# A nanobody against 3-oxoacyl-ACP reductase, mutation by mutation

The starting design was this nanobody: QVQLQESGGGLVQAGGSLRLSCAASGSPDDIVRYGWYRQAPGKLRELVAAITDGGRTEYADSVKGRFTISRDNAKNTVYLQMNSLKAEDTAVYYCNAKVDAGDPPAQYWGQGTQVTVSS

Its target was 3-oxoacyl-ACP reductase: MAKNVVITGATSGIGEAIARAYLEQGEDVVLTGRRIDRLEILKSEFAVSFPNQTVWTFPLDVTDMVMVKTVCSDILETIGRIDILVNNAGLALDLAPYQDYEELDMLTMLDTNVKGLMAVTRCFLPAMIKVNQGHIINMGSTAGIYAYAGAAVYSATKAAVKTFSDGLRIDTIATDIKVTTIQPGIVETDFSTVRFHGDKERAASVYQGIEALQAQDIADTVVYVTSQPRRVQITDMTIMANQQATGFMIHKK

The predicted pose of the binder on its target:
Amino acid sequence: MAKNVVITGATSGIGEAIARAYLEQGEDVVLTGRRIDRLEILKSEFAVSFPNQTVWTFPLDVTDMVMVKTVCSDILETIGRIDILVNNAGLALDLAPYQDYEELDMLTMLDTNVKGLMAVTRCFLPAMIKVNQGHIINMGSTAGIYAYAGAAVYSATKAAVKTFSDGLRIDTIATDIKVTTIQPGIVETDFSTVRFHGDKERAASVYQGIEALQAQDIADTVVYVTSQPRRVQITDMTIMANQQATGFMIHKK
Amino acid sequence: QVQLQESGGGLVQAGGSLRLSCAASGSPDDIVRYGWYRQAPGKLRELVAAITDGGRTEYADSVKGRFTISRDNAKNTVYLQMNSLKAEDTAVYYCNAKVDAGDPPAQYWGQGTQVTVSS
Repeated sequence: MAKNVVITGATSGIGEAIARAYLEQGEDVVLTGRRIDRLEILKSEFAVSFPNQTVWTFPLDVTDMVMVKTVCSDILETIGRIDILVNNAGLALDLAPYQDYEELDMLTMLDTNVKGLMAVTRCFLPAMIKVNQGHIINMGSTAGIYAYAGAAVYSATKAAVKTFSDGLRIDTIATDIKVTTIQPGIVETDFSTVRFHGDKERAASVYQGIEALQAQDIADTVVYVTSQPRRVQITDMTIMANQQATGFMIHKK
Repeated sequence: QVQLQESGGGLVQAGGSLRLSCAASGSPDDIVRYGWYRQAPGKLRELVAAITDGGRTEYADSVKGRFTISRDNAKNTVYLQMNSLKAEDTAVYYCNAKVDAGDPPAQYWGQGTQVTVSS
């Protein structure tokens, strides 16, 4: 029986790759994100590539608490059961010394990366507990382990995700619910491709002298983590480009 | 890549109004935050107003109550309505867009439009 996988931020490169990887495994996916037009494009593409699978779309801004409650309720009514929640919605908006941070950027990162993730989790966790089955994947970052110059707020939000995940795991210890933090380093993004006029083969010059992770590398990790036997809970996974030693100590050529 | 094109600048008398526009193209759906900044000769560039894709706003104290930022998502355009203009508002005004490019983040700037407020 196909698992139902809910993915926030599904229109991002990593979110799309995770959705595709689960569809390739024969699972069904719920795509959420801020942009309905991008969600519908993905749904149409996936319907062609995976005709035996179900893809649902729900517009969702995780910073809107009323919308989160409403949309998550609608998702549960539609799918009946959630097996995997991938909290992937998140963003980085500024790279500046903290005293120079713009307040709106700070608040947006807190509201998306922390508050929104907690709010979505609060909507779905009771349904997982009721049937004593579920796996929550929270997208962290190496920035939550290794703070770096100009990223005080972003790093704080990703550290909060890690600690929240640990607390959530403690609080659900009497259940079969699993909680995993995935902490990627540098991942190549769609902006590398757009910046070079759609030359997808080598848009990687944004990271001159390095081979960054691809979104597919993260997606493969997420699928692996959720494919373990019931007795196995992978709690944390940090994954970096081979040329990284910390979040931002990189050997460039 | 996001390209930003400002328009609506010009010469205006003190107490007057102008409306700046900034049209986004390329990959405008990836924009999570627009901002208007200004730079007077010999001064540092400063934030004037910002708006998120969800509609939350921020204003510099010097423009609160006089300027309003807004966006039209269908047109991928952000506006700055500038009322009760003062000589001190004279500057080149730049549109900025921040996108979620992962870590590190990315941002893009327009070429700027001159606003001159005569006394």

All structures and binding outcomes here were predicted by computation, not measured. Residues are numbered sequentially along each chain, not by an antibody scheme.

The nanobody sat on a highly charged surface. Its Arg33 and Lys98 formed salt bridges with target Glu102 and Asp105, while acidic residues in CDR1 and CDR2 met target Arg34, Arg35 and Arg38. CDR3 lay along the target's Ala92–Leu95 loop and reached Tyr148, Tyr154 and Phe191. Each step mutated the best design so far, called the parent.

## Step 1: V32I+G54S+D100S

Binder Val32 rested on target Leu91, while Gly54 grazed target Asp61 and Asp100 grazed target Gly90 and Leu91. Together, these mutations weakened predicted binding.

Ile32 added target Leu93, and Ser100 hydrogen-bonded to the target's Ala92 backbone. However, CDR3 lost some packing on target Phe191 and Tyr154, which may have outweighed those gains.

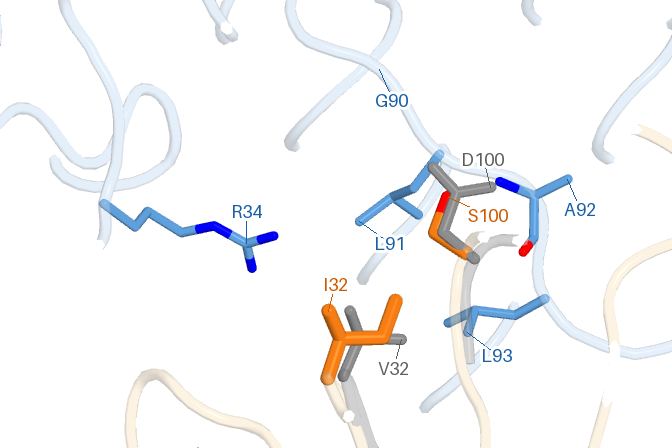
V32I and D100S near target Leu91, Ala92 and Leu93, with old side chains gray, new ones orange and target residues blue. Only one of the repeated predictions is pictured each time, with dashes for its possible hydrogen bonds; the discussion ignores those that don't recur across predictions.

## Step 2: P104Y+A106Y

In CDR3, Pro104 brushed target Tyr207, and Ala106 had no steady partner. Placed in the parent, the two tyrosines shifted predicted binding unfavorably.

Tyr106 packed against target Phe191, Arg195 and Phe196, whereas Tyr104 made only glancing contacts. Binder Asp103 rearranged its hydrogen bonds, suggesting that the added bulk or the lost proline distorted the loop.

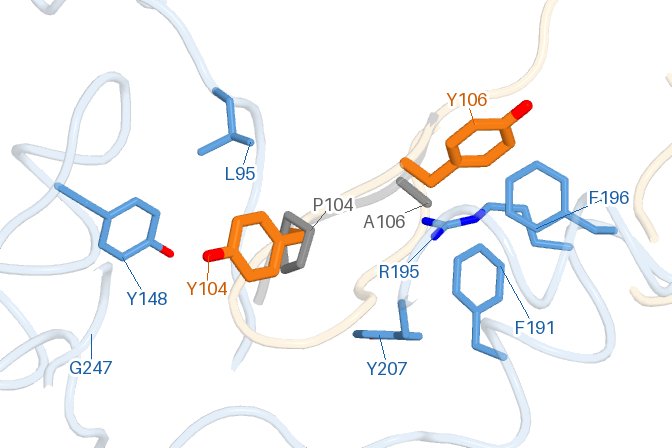
P104Y and A106Y near target Tyr148, Phe191, Arg195 and Phe196.

## Step 3: E58L+P105S

Binder Glu58 lay against target Glu103 and Leu104, hydrogen-bonding to the latter's backbone; binder Pro105 covered the target's Ala92–Leu95 loop. With these mutations, the binder was predicted to grip far worse.

It could not be placed reliably, so no new contacts could be read. Losing the hydrogen bond, the proline's packing or both may have been responsible.

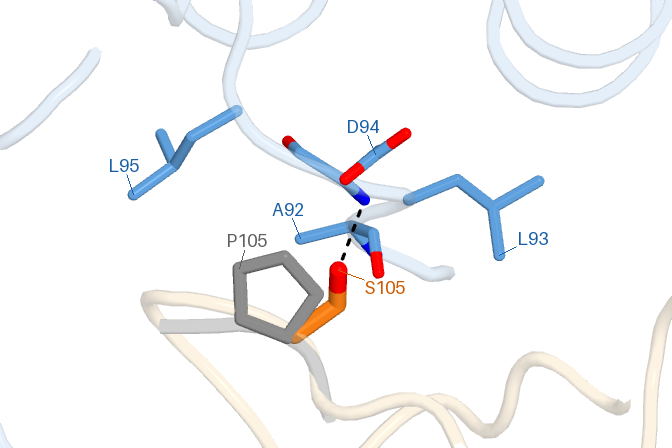
P105S beside target Ala92, Leu93, Asp94 and Leu95.

## Step 4: D53W+R56K

In CDR2, Asp53 formed a salt bridge with target Arg34, and Arg56 paired with target Asp111 while touching Leu104. For this variant, predicted affinity improved, and it became the parent.

Trp53 packed against Arg34, and Lys56 kept the Asp111 bridge. An indole offers arginine a broad surface to lie on, which plausibly repaid the lost charge pair, although neither mutation was tested alone.

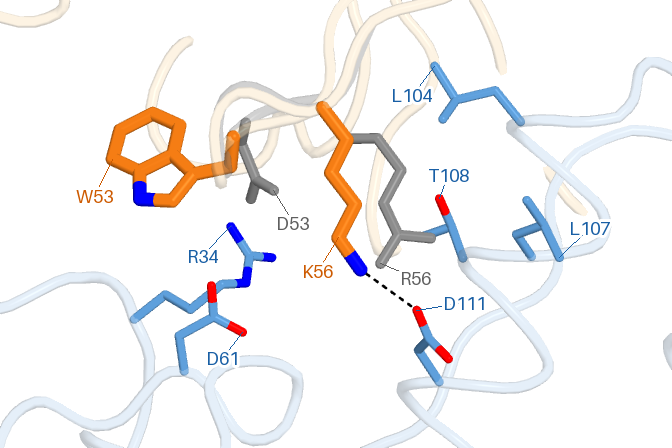
D53W and R56K near target Arg34, Leu104 and Asp111.

## Step 5: D100R+G102I+Y108D

Binder Asp100 lightly touched target Arg34, Gly90, Leu91 and Phe191; Gly102 skimmed target Ala92, and Tyr108 leaned on Phe191. These mutations greatly weakened modelled binding.

Arg100 reached target Ser12, but Ile102 made little contact and Asp108 nothing steady. Binder Val99 and Ala101 also left Phe191. Uncovering that ring probably hurt, as might placing a positive charge near Arg34.

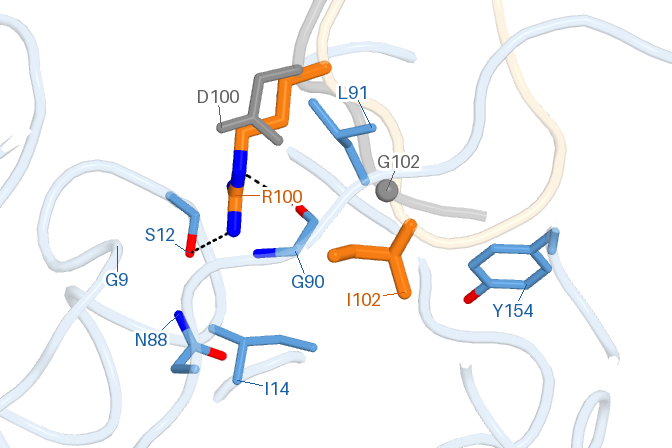
D100R and G102I near target Ser12, Gly90 and Tyr154.

## Step 6: D100T+P105I+Y108V

Binder Asp100 made only light contacts, while Pro105 sat on the target's Ala92–Leu95 loop and Tyr108 on target Phe191. Introduced into the parent, this trio shifted computed binding sharply for the worse.

Ile105 left the loop and merely grazed target Arg195 and Phe196. Thr100 brushed Phe191, and Val108 found no partner. Two contacts with target Asp94 also vanished, suggesting that CDR3 had slipped from its seat.

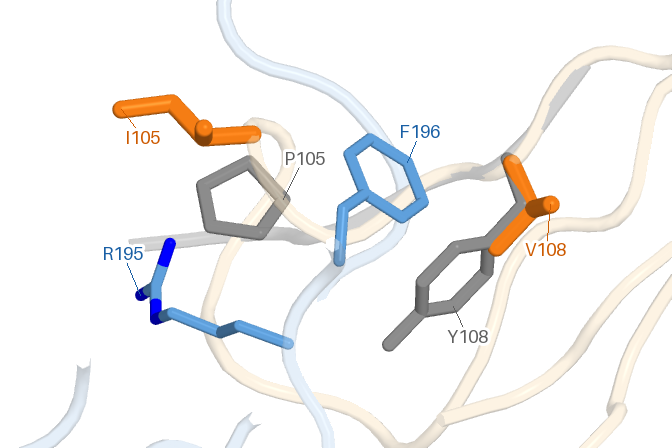
P105I and Y108V near target Arg195 and Phe196, with the old binder overlaid on the new pose.

## Step 7: A50I+Q107H

Binder Ala50 scarcely reached target Leu104, and Gln107 hydrogen-bonded to target Asp94. With this pair, the binder's predicted grip was worse.

Ile50 packed against target Glu102 and Leu104, while His107 lost the hydrogen bond. Binder Arg33 and Lys98 both lost their bridges to Glu102, so the larger Ile50 may have crowded that charge network.

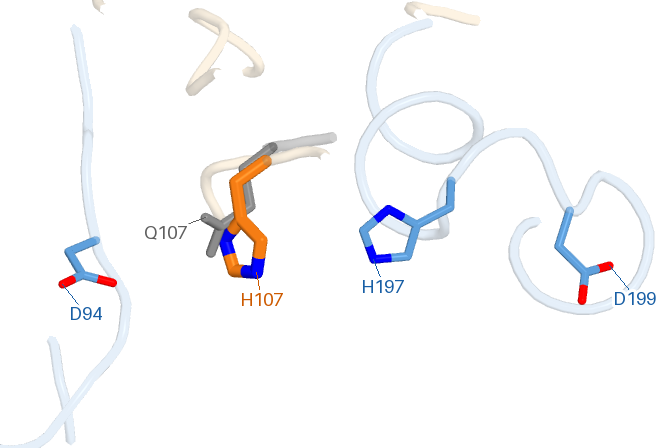
Q107H near target Asp94, His197 and Asp199.

## Step 8: T52I+Y108E

Binder Thr52 contacted target Leu104, and Tyr108 contacted target Phe191. For this variant, predicted affinity held about steady, and the parent was retained.

Ile52 kept Leu104, whereas Glu108 only skimmed target Val194 and His197. Binder Trp53 gained contacts with target Asp61, Leu91 and Thr108, perhaps offsetting those lost by binder Val32 and Gln107.

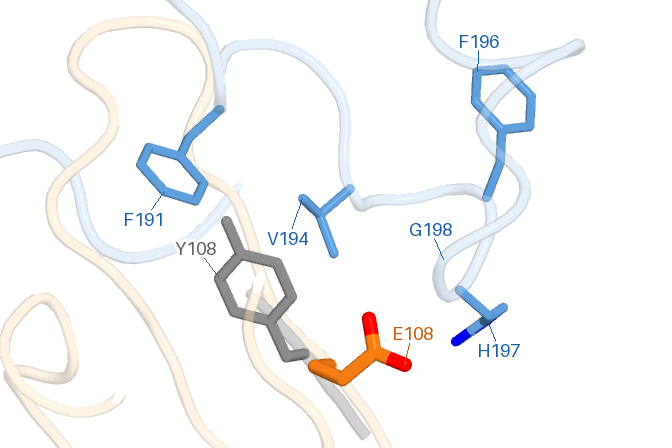
Y108E near target Phe191, Val194 and His197.

## Step 9: D30L+W53D+P104E

Binder Asp30 lay on target Phe191 and Trp53 on target Arg34, while Pro104 grazed target Tyr207. The three mutations weakened predicted binding.

Leu30 made no steady contact, Glu104 stayed peripheral, and Asp53 recovered its bridge to Arg34. The result was consistent with tryptophan suiting this spot better, though the other two mutations could also explain it.

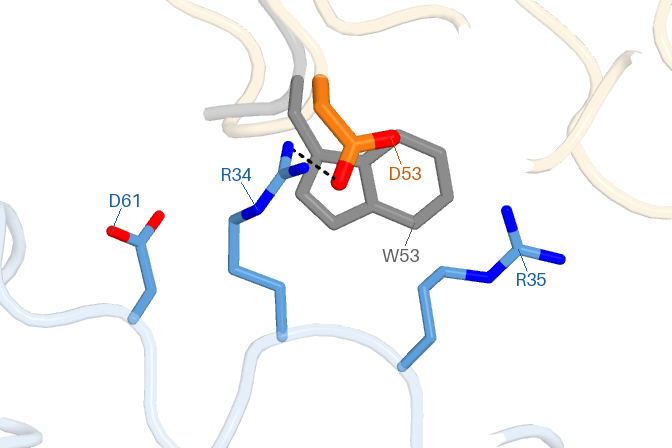
W53D near target Arg34, Arg35 and Asp61.

## Step 10: D30E+V32I

In CDR1, Asp30 touched target Phe191, and Val32 touched target Leu91 and Leu93. Placed in the parent, these mutations left computed binding roughly where it was and were not kept.

Glu30 traded Phe191 for a salt bridge with target Arg38, and Ile32 met the same leucines. Each added one carbon without changing character, apparently an even exchange overall.

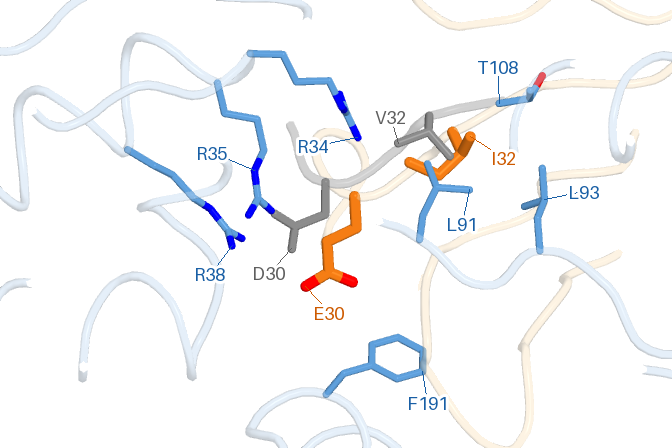
D30E and V32I near target Arg38, Leu91, Leu93 and Phe191.

## Step 11: V32N+R33Y

Binder Val32 nestled against target Leu91 and Leu93, and Arg33 bridged target Glu102 and Asp105. With both replaced, the binder was predicted to grip much worse.

No trustworthy pose emerged. Tyrosine cannot supply arginine's charge, and polar asparagine is a poor partner for leucines, so either mutation could have contributed.

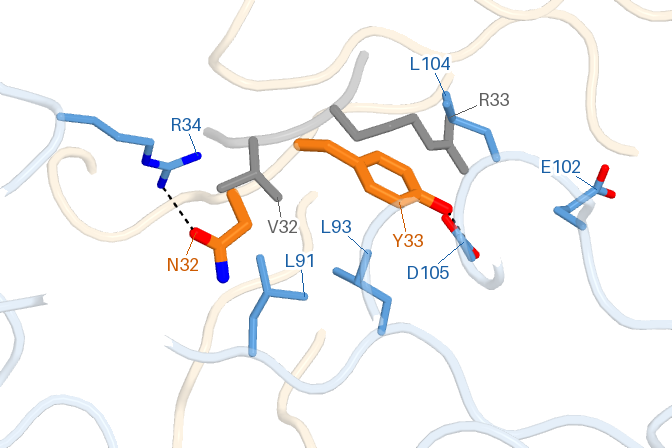
V32N and R33Y near target Leu91, Leu93, Glu102 and Asp105.

## Step 12: D30E+G102D+Y108F

Binder Asp30 and Tyr108 both rested on target Phe191, while Gly102 just reached target Ala92. Predicted affinity improved for this variant, which became the new parent.

Asp102 formed a salt bridge with target Lys158 and a hydrogen bond with target Tyr154. Glu30 paired with target Arg35, and Phe108 packed against target Val194 and Arg195. Giving a carboxylate to polar partners that glycine could not reach was a plausible benefit, but it was not isolated.

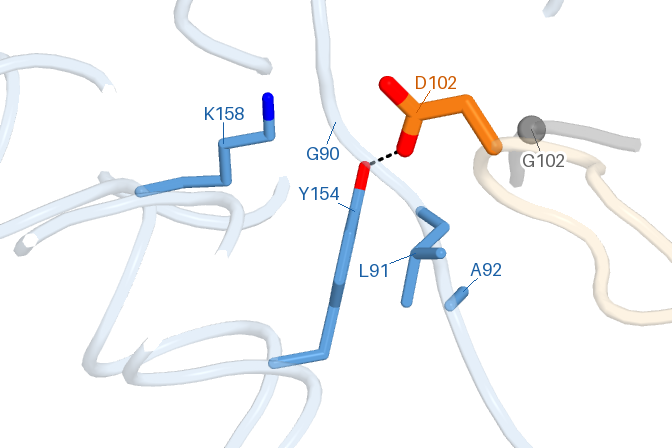
G102D near target Ala92, Tyr154 and Lys158.

## Step 13: E30L+A101V+D102N

Binder Glu30 paired with target Arg35, and Asp102 engaged target Tyr154 and Lys158. Binder Ala101 touched target Phe191 and shared a backbone hydrogen bond with Ala92. Mutating all three weakened modelled binding.

Leu30 found Phe191, but Val101 and Asn102 kept only faint contacts. Asparagine is about aspartate's size, so its disengagement suggested that charge mattered there, although neighboring Val101 may also have moved the loop.

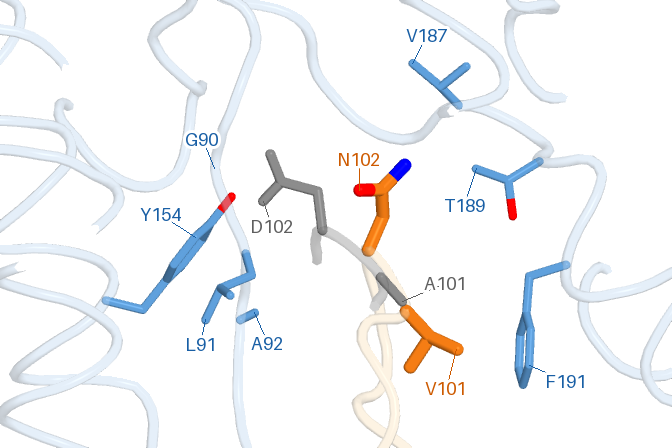
A101V and D102N near target Ala92, Tyr154, Thr189 and Phe191.

## Step 14: D103P+P105E

Binder Asp103 hydrogen-bonded to target Tyr148 and lay against Tyr154; binder Pro105 still covered the target's Ala92–Leu95 loop. In the parent, this pair caused a large unfavorable shift in predicted binding.

Pro103 had no stable partner, and Glu105 only brushed target Arg195. Binder Asp102 also lost its bridge to target Lys158, so relocating the proline probably reshaped CDR3.

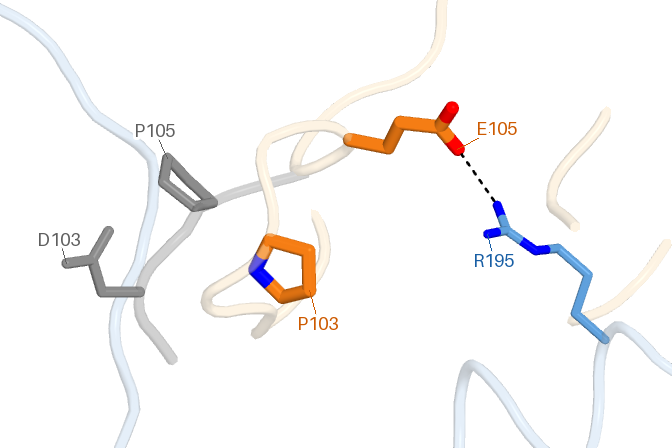
D103P and P105E near target Arg195, with the old binder overlaid on the new pose.

## Step 15: E30Q+I31Q+K56N

Binder Glu30 and Lys56 bridged target Arg35 and Asp111 respectively, and Ile31 grazed target Arg34. With these mutations, the expected grip was far worse.

Gln31 packed against Arg34, but Gln30 disengaged and Asn56 only skimmed target Leu104. Both bridges disappeared, as did one between binder Asp100 and Arg34. Neutral amides apparently could not replace those charge pairs.

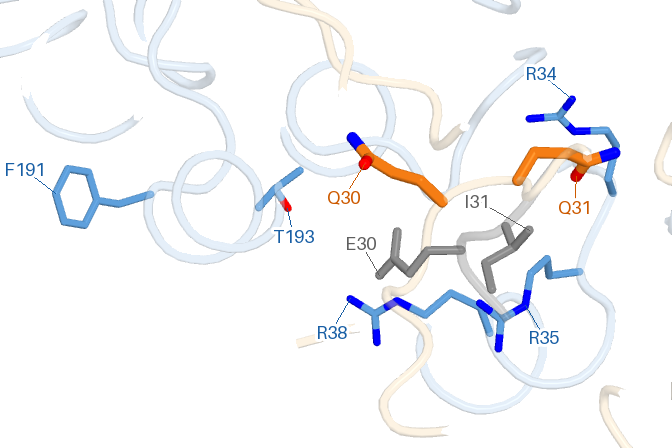
E30Q and I31Q near target Arg34, Arg35 and Arg38.

## The final design and what the target favors

The best design carried D53W+R56K from step 4 and D30E+G102D+Y108F from step 12. It was predicted to bind far better than the start, with a confidently modelled interface.

Its sequence was: QVQLQESGGGLVQAGGSLRLSCAASGSPDEIVRYGWYRQAPGKLRELVAAITWGGKTEYADSVKGRFTISRDNAKNTVYLQMNSLKAEDTAVYYCNAKVDADDPPAQFWGQGTQVTVSS

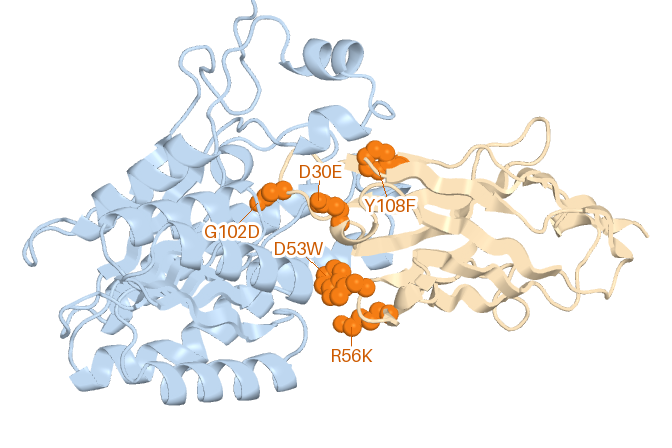
The final complex, with the target pale blue, the binder pale orange and the mutated side chains as orange spheres.

Because mutations always came in groups, the preferences of single positions remain inferences. The predictions favor matched charges: positive binder residues at 33 and 98 for target Glu102 and Asp105, and at 56 for target Asp111. They favor acids at binder positions 30, 100 and 102, facing target Arg35, Arg34 and Lys158 respectively.

For packing, they favor binder Trp53 against target Arg34, Pro105 on the target's Ala92–Leu95 loop, and Val99 and Ala101 on target Phe191. Phenylalanine suited binder position 108, though that site seemed more tolerant. Binder Glu58, Asp103 and Gln107 supplied hydrogen bonds that appear worth keeping.

The predictions argue against neutralizing the salt bridges, adding bulk that displaces existing contacts, and replacing Pro105, since every variant lacking that proline fared far worse.